# Following a nanobody through substitutions against a winged-helix protein

The starting design was a 122-residue nanobody modelled against an F-93 winged-helix domain-containing protein from Halobacteria, whose sequence here may represent a single domain. All structures and binding effects described below were computed, and none was measured.

Target sequence: MALVDERKVQVLDYIHDNEPITGYDIASDKDNDIDYTQSYIYDVLGELEDEGMIEVADREPEGRKRVHYQLTENGRLLLEALDRIDP

Starting nanobody: DVQLVESGGGSVQAGGSLRLSCAASGRTSGIFVYAWFRQAPGKEREFVVAINLIRDRTSYADSVKGRFTISVDNAKDTVYLQMNSLKPEDTAVYYCAAFRREGEDGSLVDYWGLGTQVTVSS

Residues are numbered sequentially along each chain, without an antibody numbering scheme. The nanobody's CDR3 loop lay along the target's N-terminal stretch, around Val4, Glu6 and Val9. Binder Phe32 and Val33 from CDR1 joined Phe99 and Leu108 from CDR3 around target Leu82. CDR2 made polar contacts with target Glu80, Ala81 and Asp83, where a helix gave way to a loop. The framework also took part, with Phe47 resting against target Asn74 and Leu77, and Trp112 against target Leu3.

Each round was compared with the reference, meaning the best design up to that point, initially this one.

## 1. R57K and L108R

Combining R57K in CDR2 with L108R in CDR3 gave a large predicted loss. Binder Arg57 had hydrogen-bonded to the backbone of target Glu80, formed a salt bridge with Asp83 and leaned on Pro87. Binder Leu108 had nestled against target Glu6, Val9 and Leu82.

The variant could not be placed reliably, so its contacts were unknown. A charge may have been costly among nonpolar neighbours, and lysine lacks arginine's broad hydrogen-bonding group, but neither substitution could be singled out.

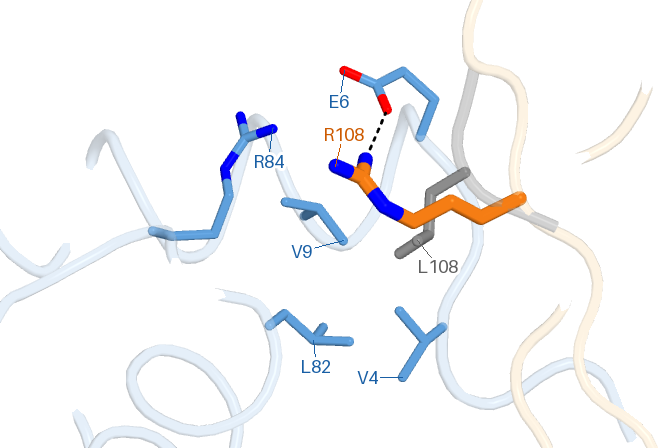
L108R is shown near target Glu6, Val9, Leu82 and Arg84, with the old side chain gray, the new one orange and target residues blue. Only one of the repeated predictions is pictured each time, with dashes for its possible hydrogen bonds; the text counts only contacts that most of the models share.

## 2. R55Y and L108V

R55Y in CDR2, together with L108V, scored below the reference. No dependable arrangement of the complex emerged. Tyrosine could not supply binder Arg55's salt bridge to target Asp83, and the shorter valine may have struggled to span target Val9 and Leu82. Either change could have been responsible.

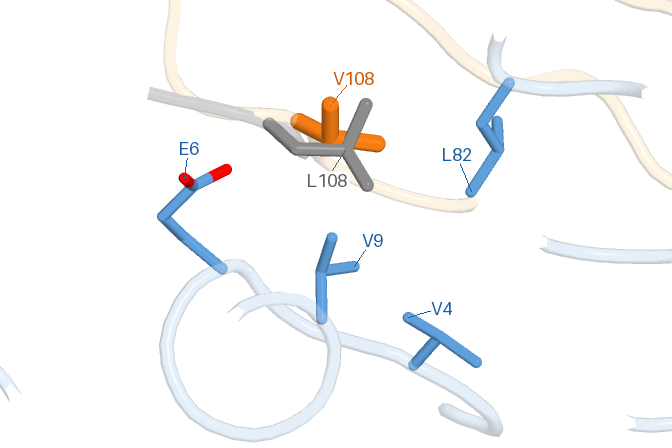
L108V is shown with target Val4, Glu6, Val9 and Leu82.

## 3. N52R

The single CDR2 substitution N52R came out far behind in the prediction. Binder Asn52 had hydrogen-bonded to the backbone of target Ala81. A compact amide suits the exposed carbonyls at a helix end, and arginine was plausibly too long for that space, although the model was too uncertain to show it.

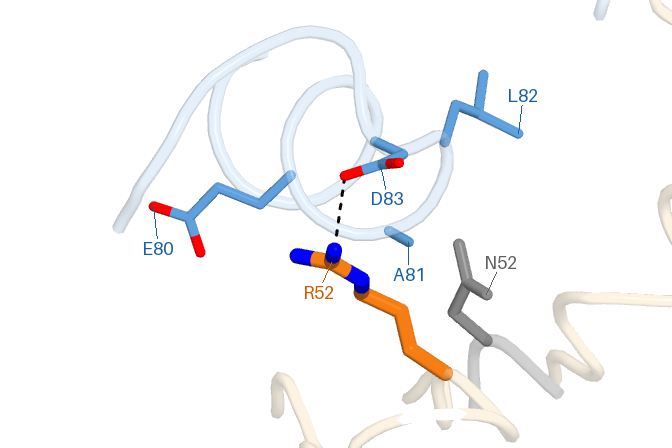
N52R appears beside target Glu80, Ala81, Leu82 and Asp83.

## 4. S107D

S107D in CDR3 was computed to be roughly neutral. Like the serine, binder Asp107 lay against target Glu6, now bringing like charges together, while binder Phe47 picked up contact with target Leu78. Any repulsion was apparently small or offset. The starting design remained the reference.

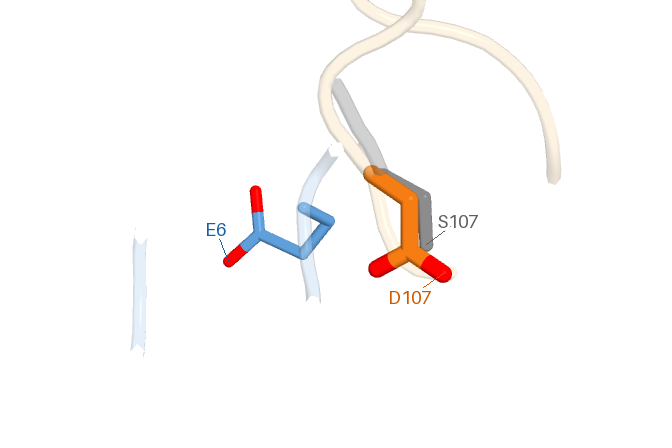
S107D is drawn next to target Glu6.

## 5. F32L and L108S

Pairing F32L in CDR1 with L108S was computed to be strongly unfavorable. Both original side chains had rested on target Leu82, and the variant had no trustworthy pose. Both replacements offered less nonpolar surface, which probably left that leucine less well covered, though their separate effects were unknown.

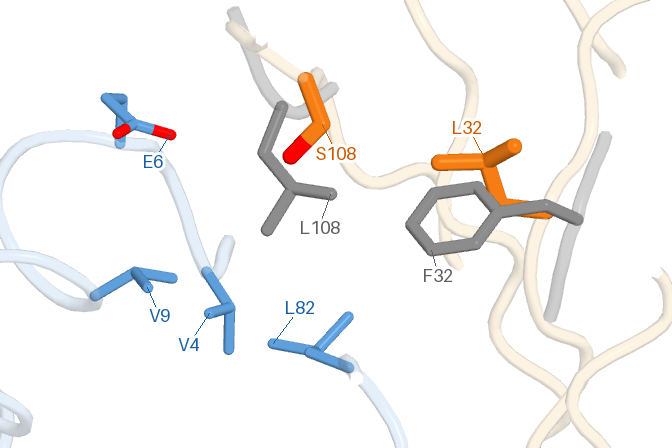
L108S and F32L are shown with target Val4, Glu6, Val9 and Leu82.

## 6. S107D and D110S

S107D returned alongside another CDR3 substitution, D110S, and the pair scored above the reference. Binder Asp107 again sat by target Glu6. Binder Ser110 kept the aspartate's packing and hydrogen bond with target Val4 and added a bond between their backbones, while binder Leu108 gained contact with target Asp5.

Since S107D alone had been neutral, D110S was the likelier cause. A small, uncharged residue may have let CDR3 settle closer to this acidic stretch. Both substitutions were carried forward.

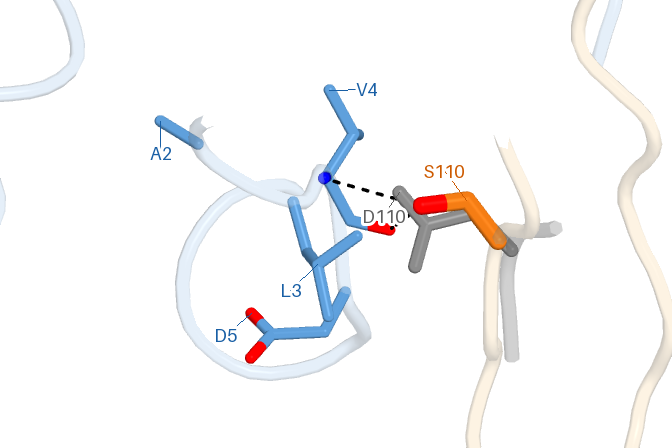
D110S is shown along target Ala2, Leu3, Val4 and Asp5.

## 7. A50Y and R101N

A50Y in CDR2 and R101N in CDR3 together produced a predicted gain. Binder Ala50 had only grazed target Ala81, whereas Tyr50 lay across Glu80 and Ala81 and hydrogen-bonded to Glu80. Binder Arg101, salt-bridged to target Glu6 in the starting model, by now merely brushed Leu82, and Asn101 made no consistent contact.

Tyrosine's ring and hydroxyl offered the more obvious explanation, but this round alone could not separate the substitutions. Both entered the reference.

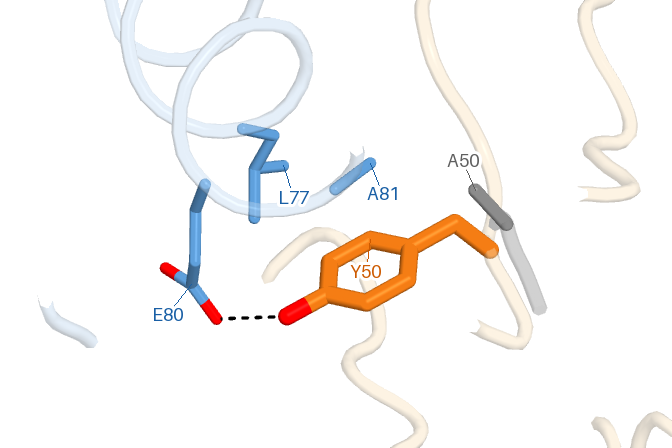
A50Y appears with target Leu77, Glu80 and Ala81.

## 8. S59G

S59G in CDR2 made a better predicted binder and became part of the reference. Serine and glycine alike only skimmed target Leu77 and Glu80, so the contacts did not explain the gain. Extra room or backbone freedom beside the helix was one possibility.

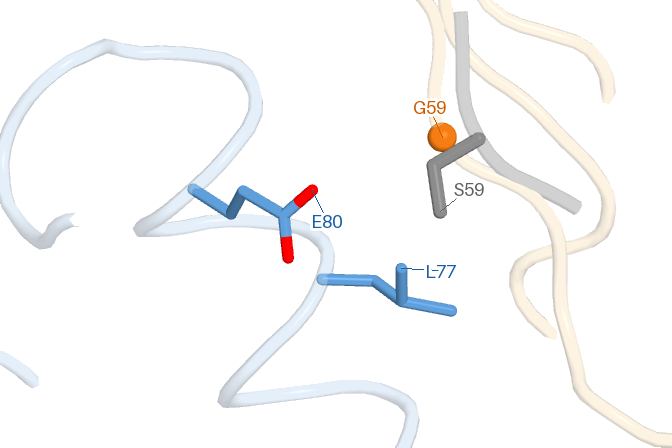
S59G is drawn near target Leu77 and Glu80.

## 9. R55K

R55K scored about level with the reference and was not kept. Binder Lys55 preserved both the packing and the salt bridge with target Asp83, suggesting that either long, positive side chain could serve here.

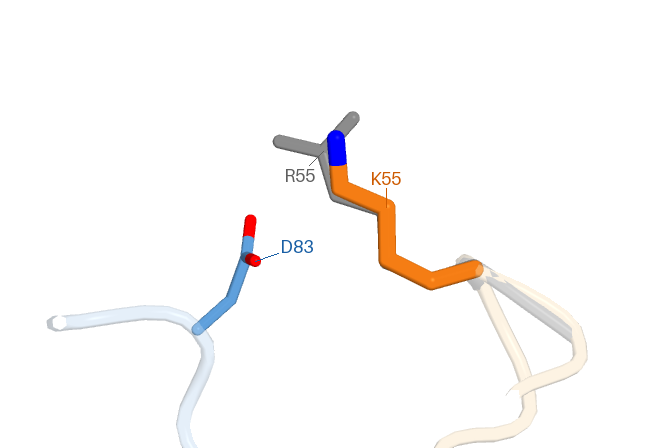
R55K is shown beside target Asp83.

## 10. Y50A

Returning to alanine with Y50A brought a large predicted loss. The hydrogen bond and packing with target Glu80 disappeared, leaving only a faint touch on Ala81. Binder Arg45 and Phe47 also lost their backbone hydrogen bonds to target Asn74. This reversal isolated position 50 and supported the tyrosine as an important part of the modelled interface.

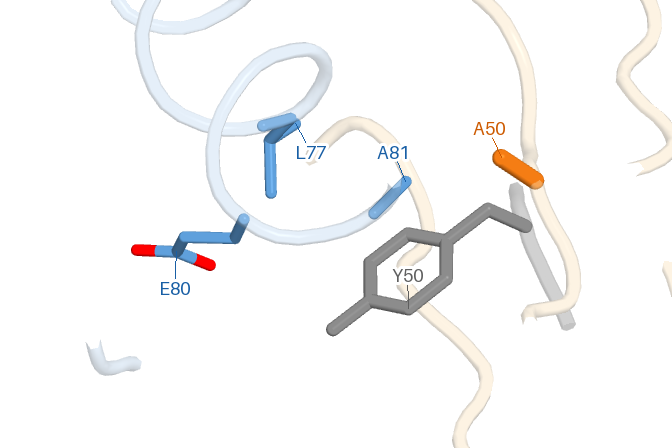
Y50A is shown with target Leu77, Glu80 and Ala81.

## 11. V33R

V33R in CDR1 came out behind in the prediction. Binder Val33 had rested on target Ala81, whereas Arg33 reached Leu82 and formed a salt bridge with Asp83. Meanwhile binder Phe32 lost target Leu82, and binder Glu44 lost target Gly52. The longer side chain seemingly disturbed packing that was worth more than the new charge pair.

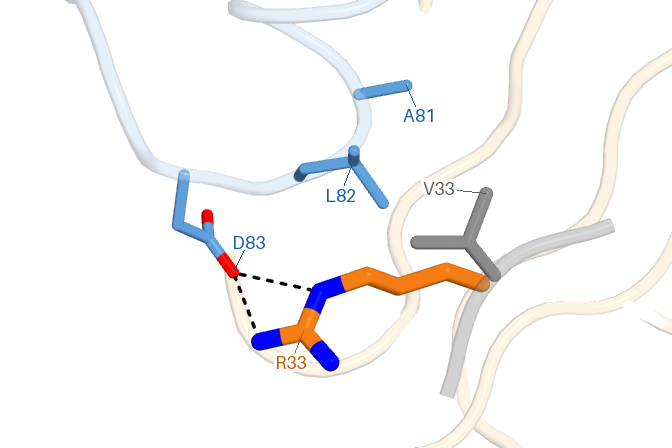
V33R appears near target Ala81, Leu82 and Asp83.

## 12. G106S

With G106S in CDR3, predicted binding was essentially unchanged, and the reference stood. Both residues made only glancing contact with target Glu6, as might be expected at the edge of an interface.

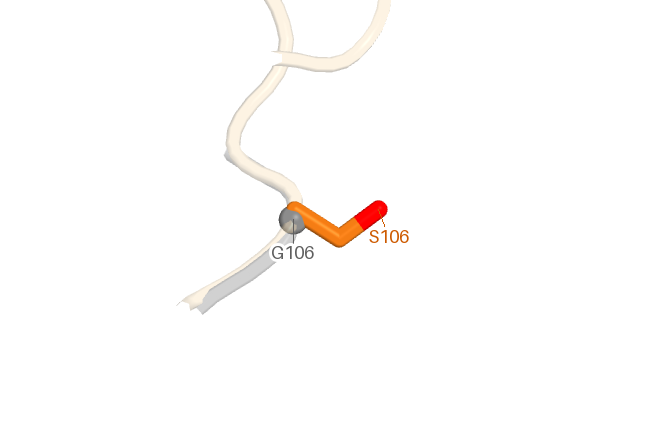
G106S is shown with no target residue near enough to draw.

## 13. V33Y and D107Y

The design carrying V33Y and D107Y scored far below the reference. Binder Tyr107 stayed against target Glu6 without the like-charge pairing. Binder Tyr33 met target Leu82 in place of Ala81, while binder Phe32, Glu44 and Trp112 lost contact with target Leu82, Gly52 and Met1, respectively. The resemblance to round 11 suggested crowding at position 33, although D107Y may have contributed.

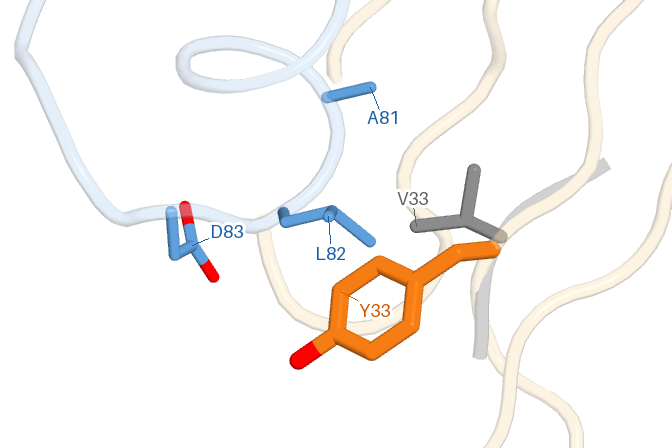
V33Y is drawn with target Ala81, Leu82 and Asp83.

## 14. G59Y

G59Y made a much poorer predicted binder. Binder Tyr59 pressed against target Leu77, which glycine had hardly reached. However, binder Arg45 and Asp62 lost hydrogen bonds to target Ala2 and Glu73, and binder Trp112 came away from target Val4. With glycine ahead of serine and tyrosine far behind glycine, bulk here appeared to hinder the seating of the framework.

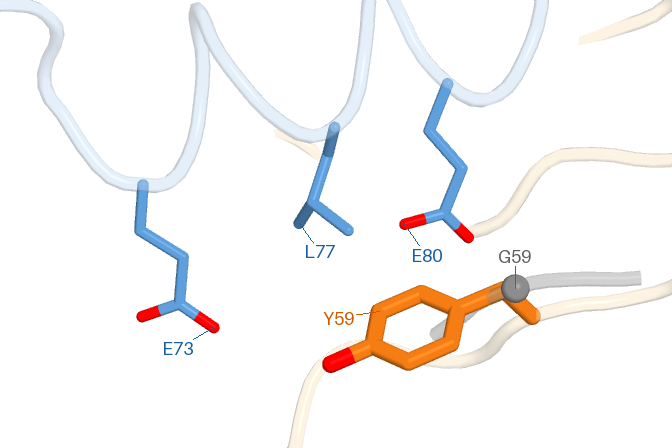
G59Y is shown beside target Glu73, Leu77 and Glu80.

## 15. Y50N and S110V

Y50N combined with S110V was computed to be highly unfavorable, and the binding geometry was left uncertain. Asparagine was probably too short to reproduce binder Tyr50's coverage of target Glu80 and Ala81. Valine replaced binder Ser110's hydroxyl with a branched, nonpolar group beside target Val4. The loss could have come from either or both.

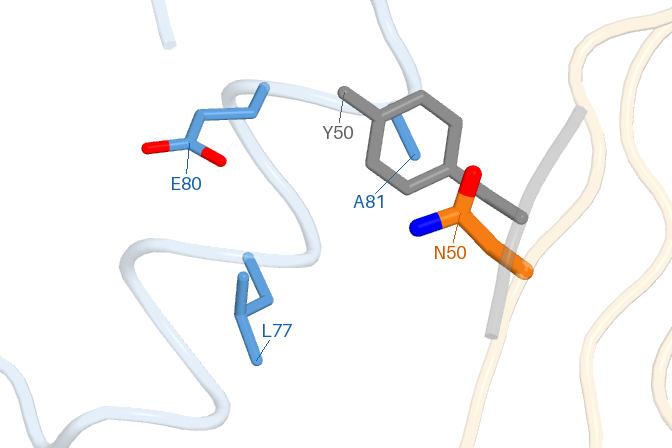
Y50N appears with target Leu77, Glu80 and Ala81.

## 16. S110W

S110W came out far behind in the prediction. Binder Trp110 touched target Val4 and reached Leu78, but gave up serine's hydrogen bond to the Val4 backbone. Binder Phe99 also lost target Val4, and binder Glu44 and Arg45 lost their links to target Gly52 and Ala2. The large ring probably wedged apart surfaces that had fitted closely.

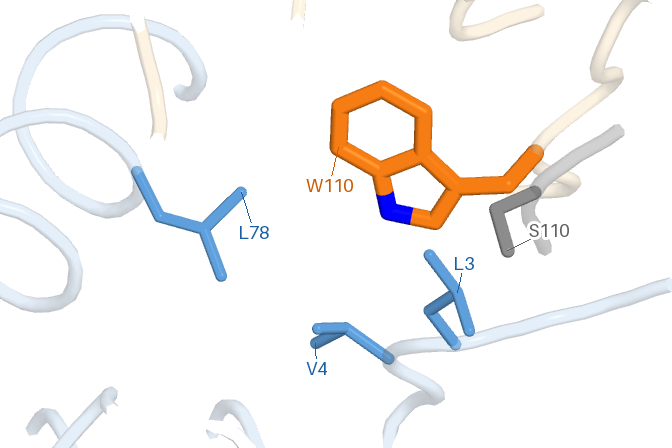
S110W is shown with target Leu3, Val4 and Leu78.

## The final design and what the predictions favor

The best design was the reference established in round 8. It carried A50Y, S59G, R101N, S107D and D110S, and was a far better predicted binder than the start, with a confidently modelled interface.

Final nanobody: DVQLVESGGGSVQAGGSLRLSCAASGRTSGIFVYAWFRQAPGKEREFVVYINLIRDRTGYADSVKGRFTISVDNAKDTVYLQMNSLKPEDTAVYYCAAFRNEGEDGDLVSYWGLGTQVTVSS

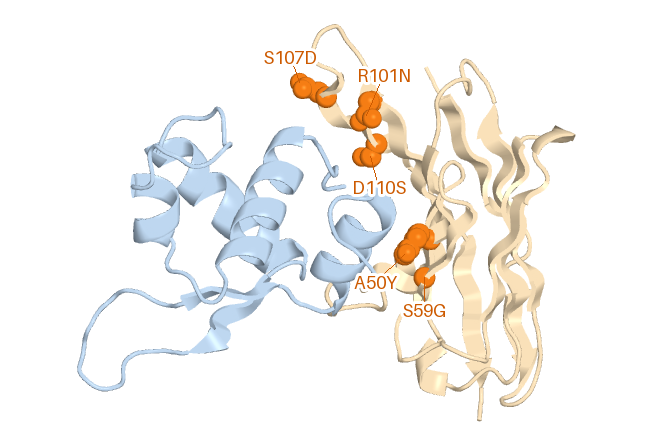
The whole final complex is shown with the target pale blue, the binder pale orange and side chains that differ from the start as orange spheres.

Around target Glu80 to Asp83, the predictions favor a binder with tyrosine at 50, compact asparagine at 52 and either arginine or lysine at 55. They also support keeping binder Arg57 by target Asp83, and binder Phe32 and Leu108 over target Leu82, although these were changed only in pairs. Binder Arg45, Phe47, Phe99 and Trp112 carried other parts of the modelled interface but were never varied.

Elsewhere the predictions favor small binder residues: valine at 33, glycine at 59 and serine at 110, where it can hydrogen-bond to the backbone of target Val4. Positions 106 and 107 tolerated modest changes. The changes to avoid appear to be polar or charged replacements for Leu108, shrinking Tyr50, and adding bulk at 33, 52, 59 or 110. Against this target, a larger side chain often gained a local contact while the predicted interface as a whole became poorer.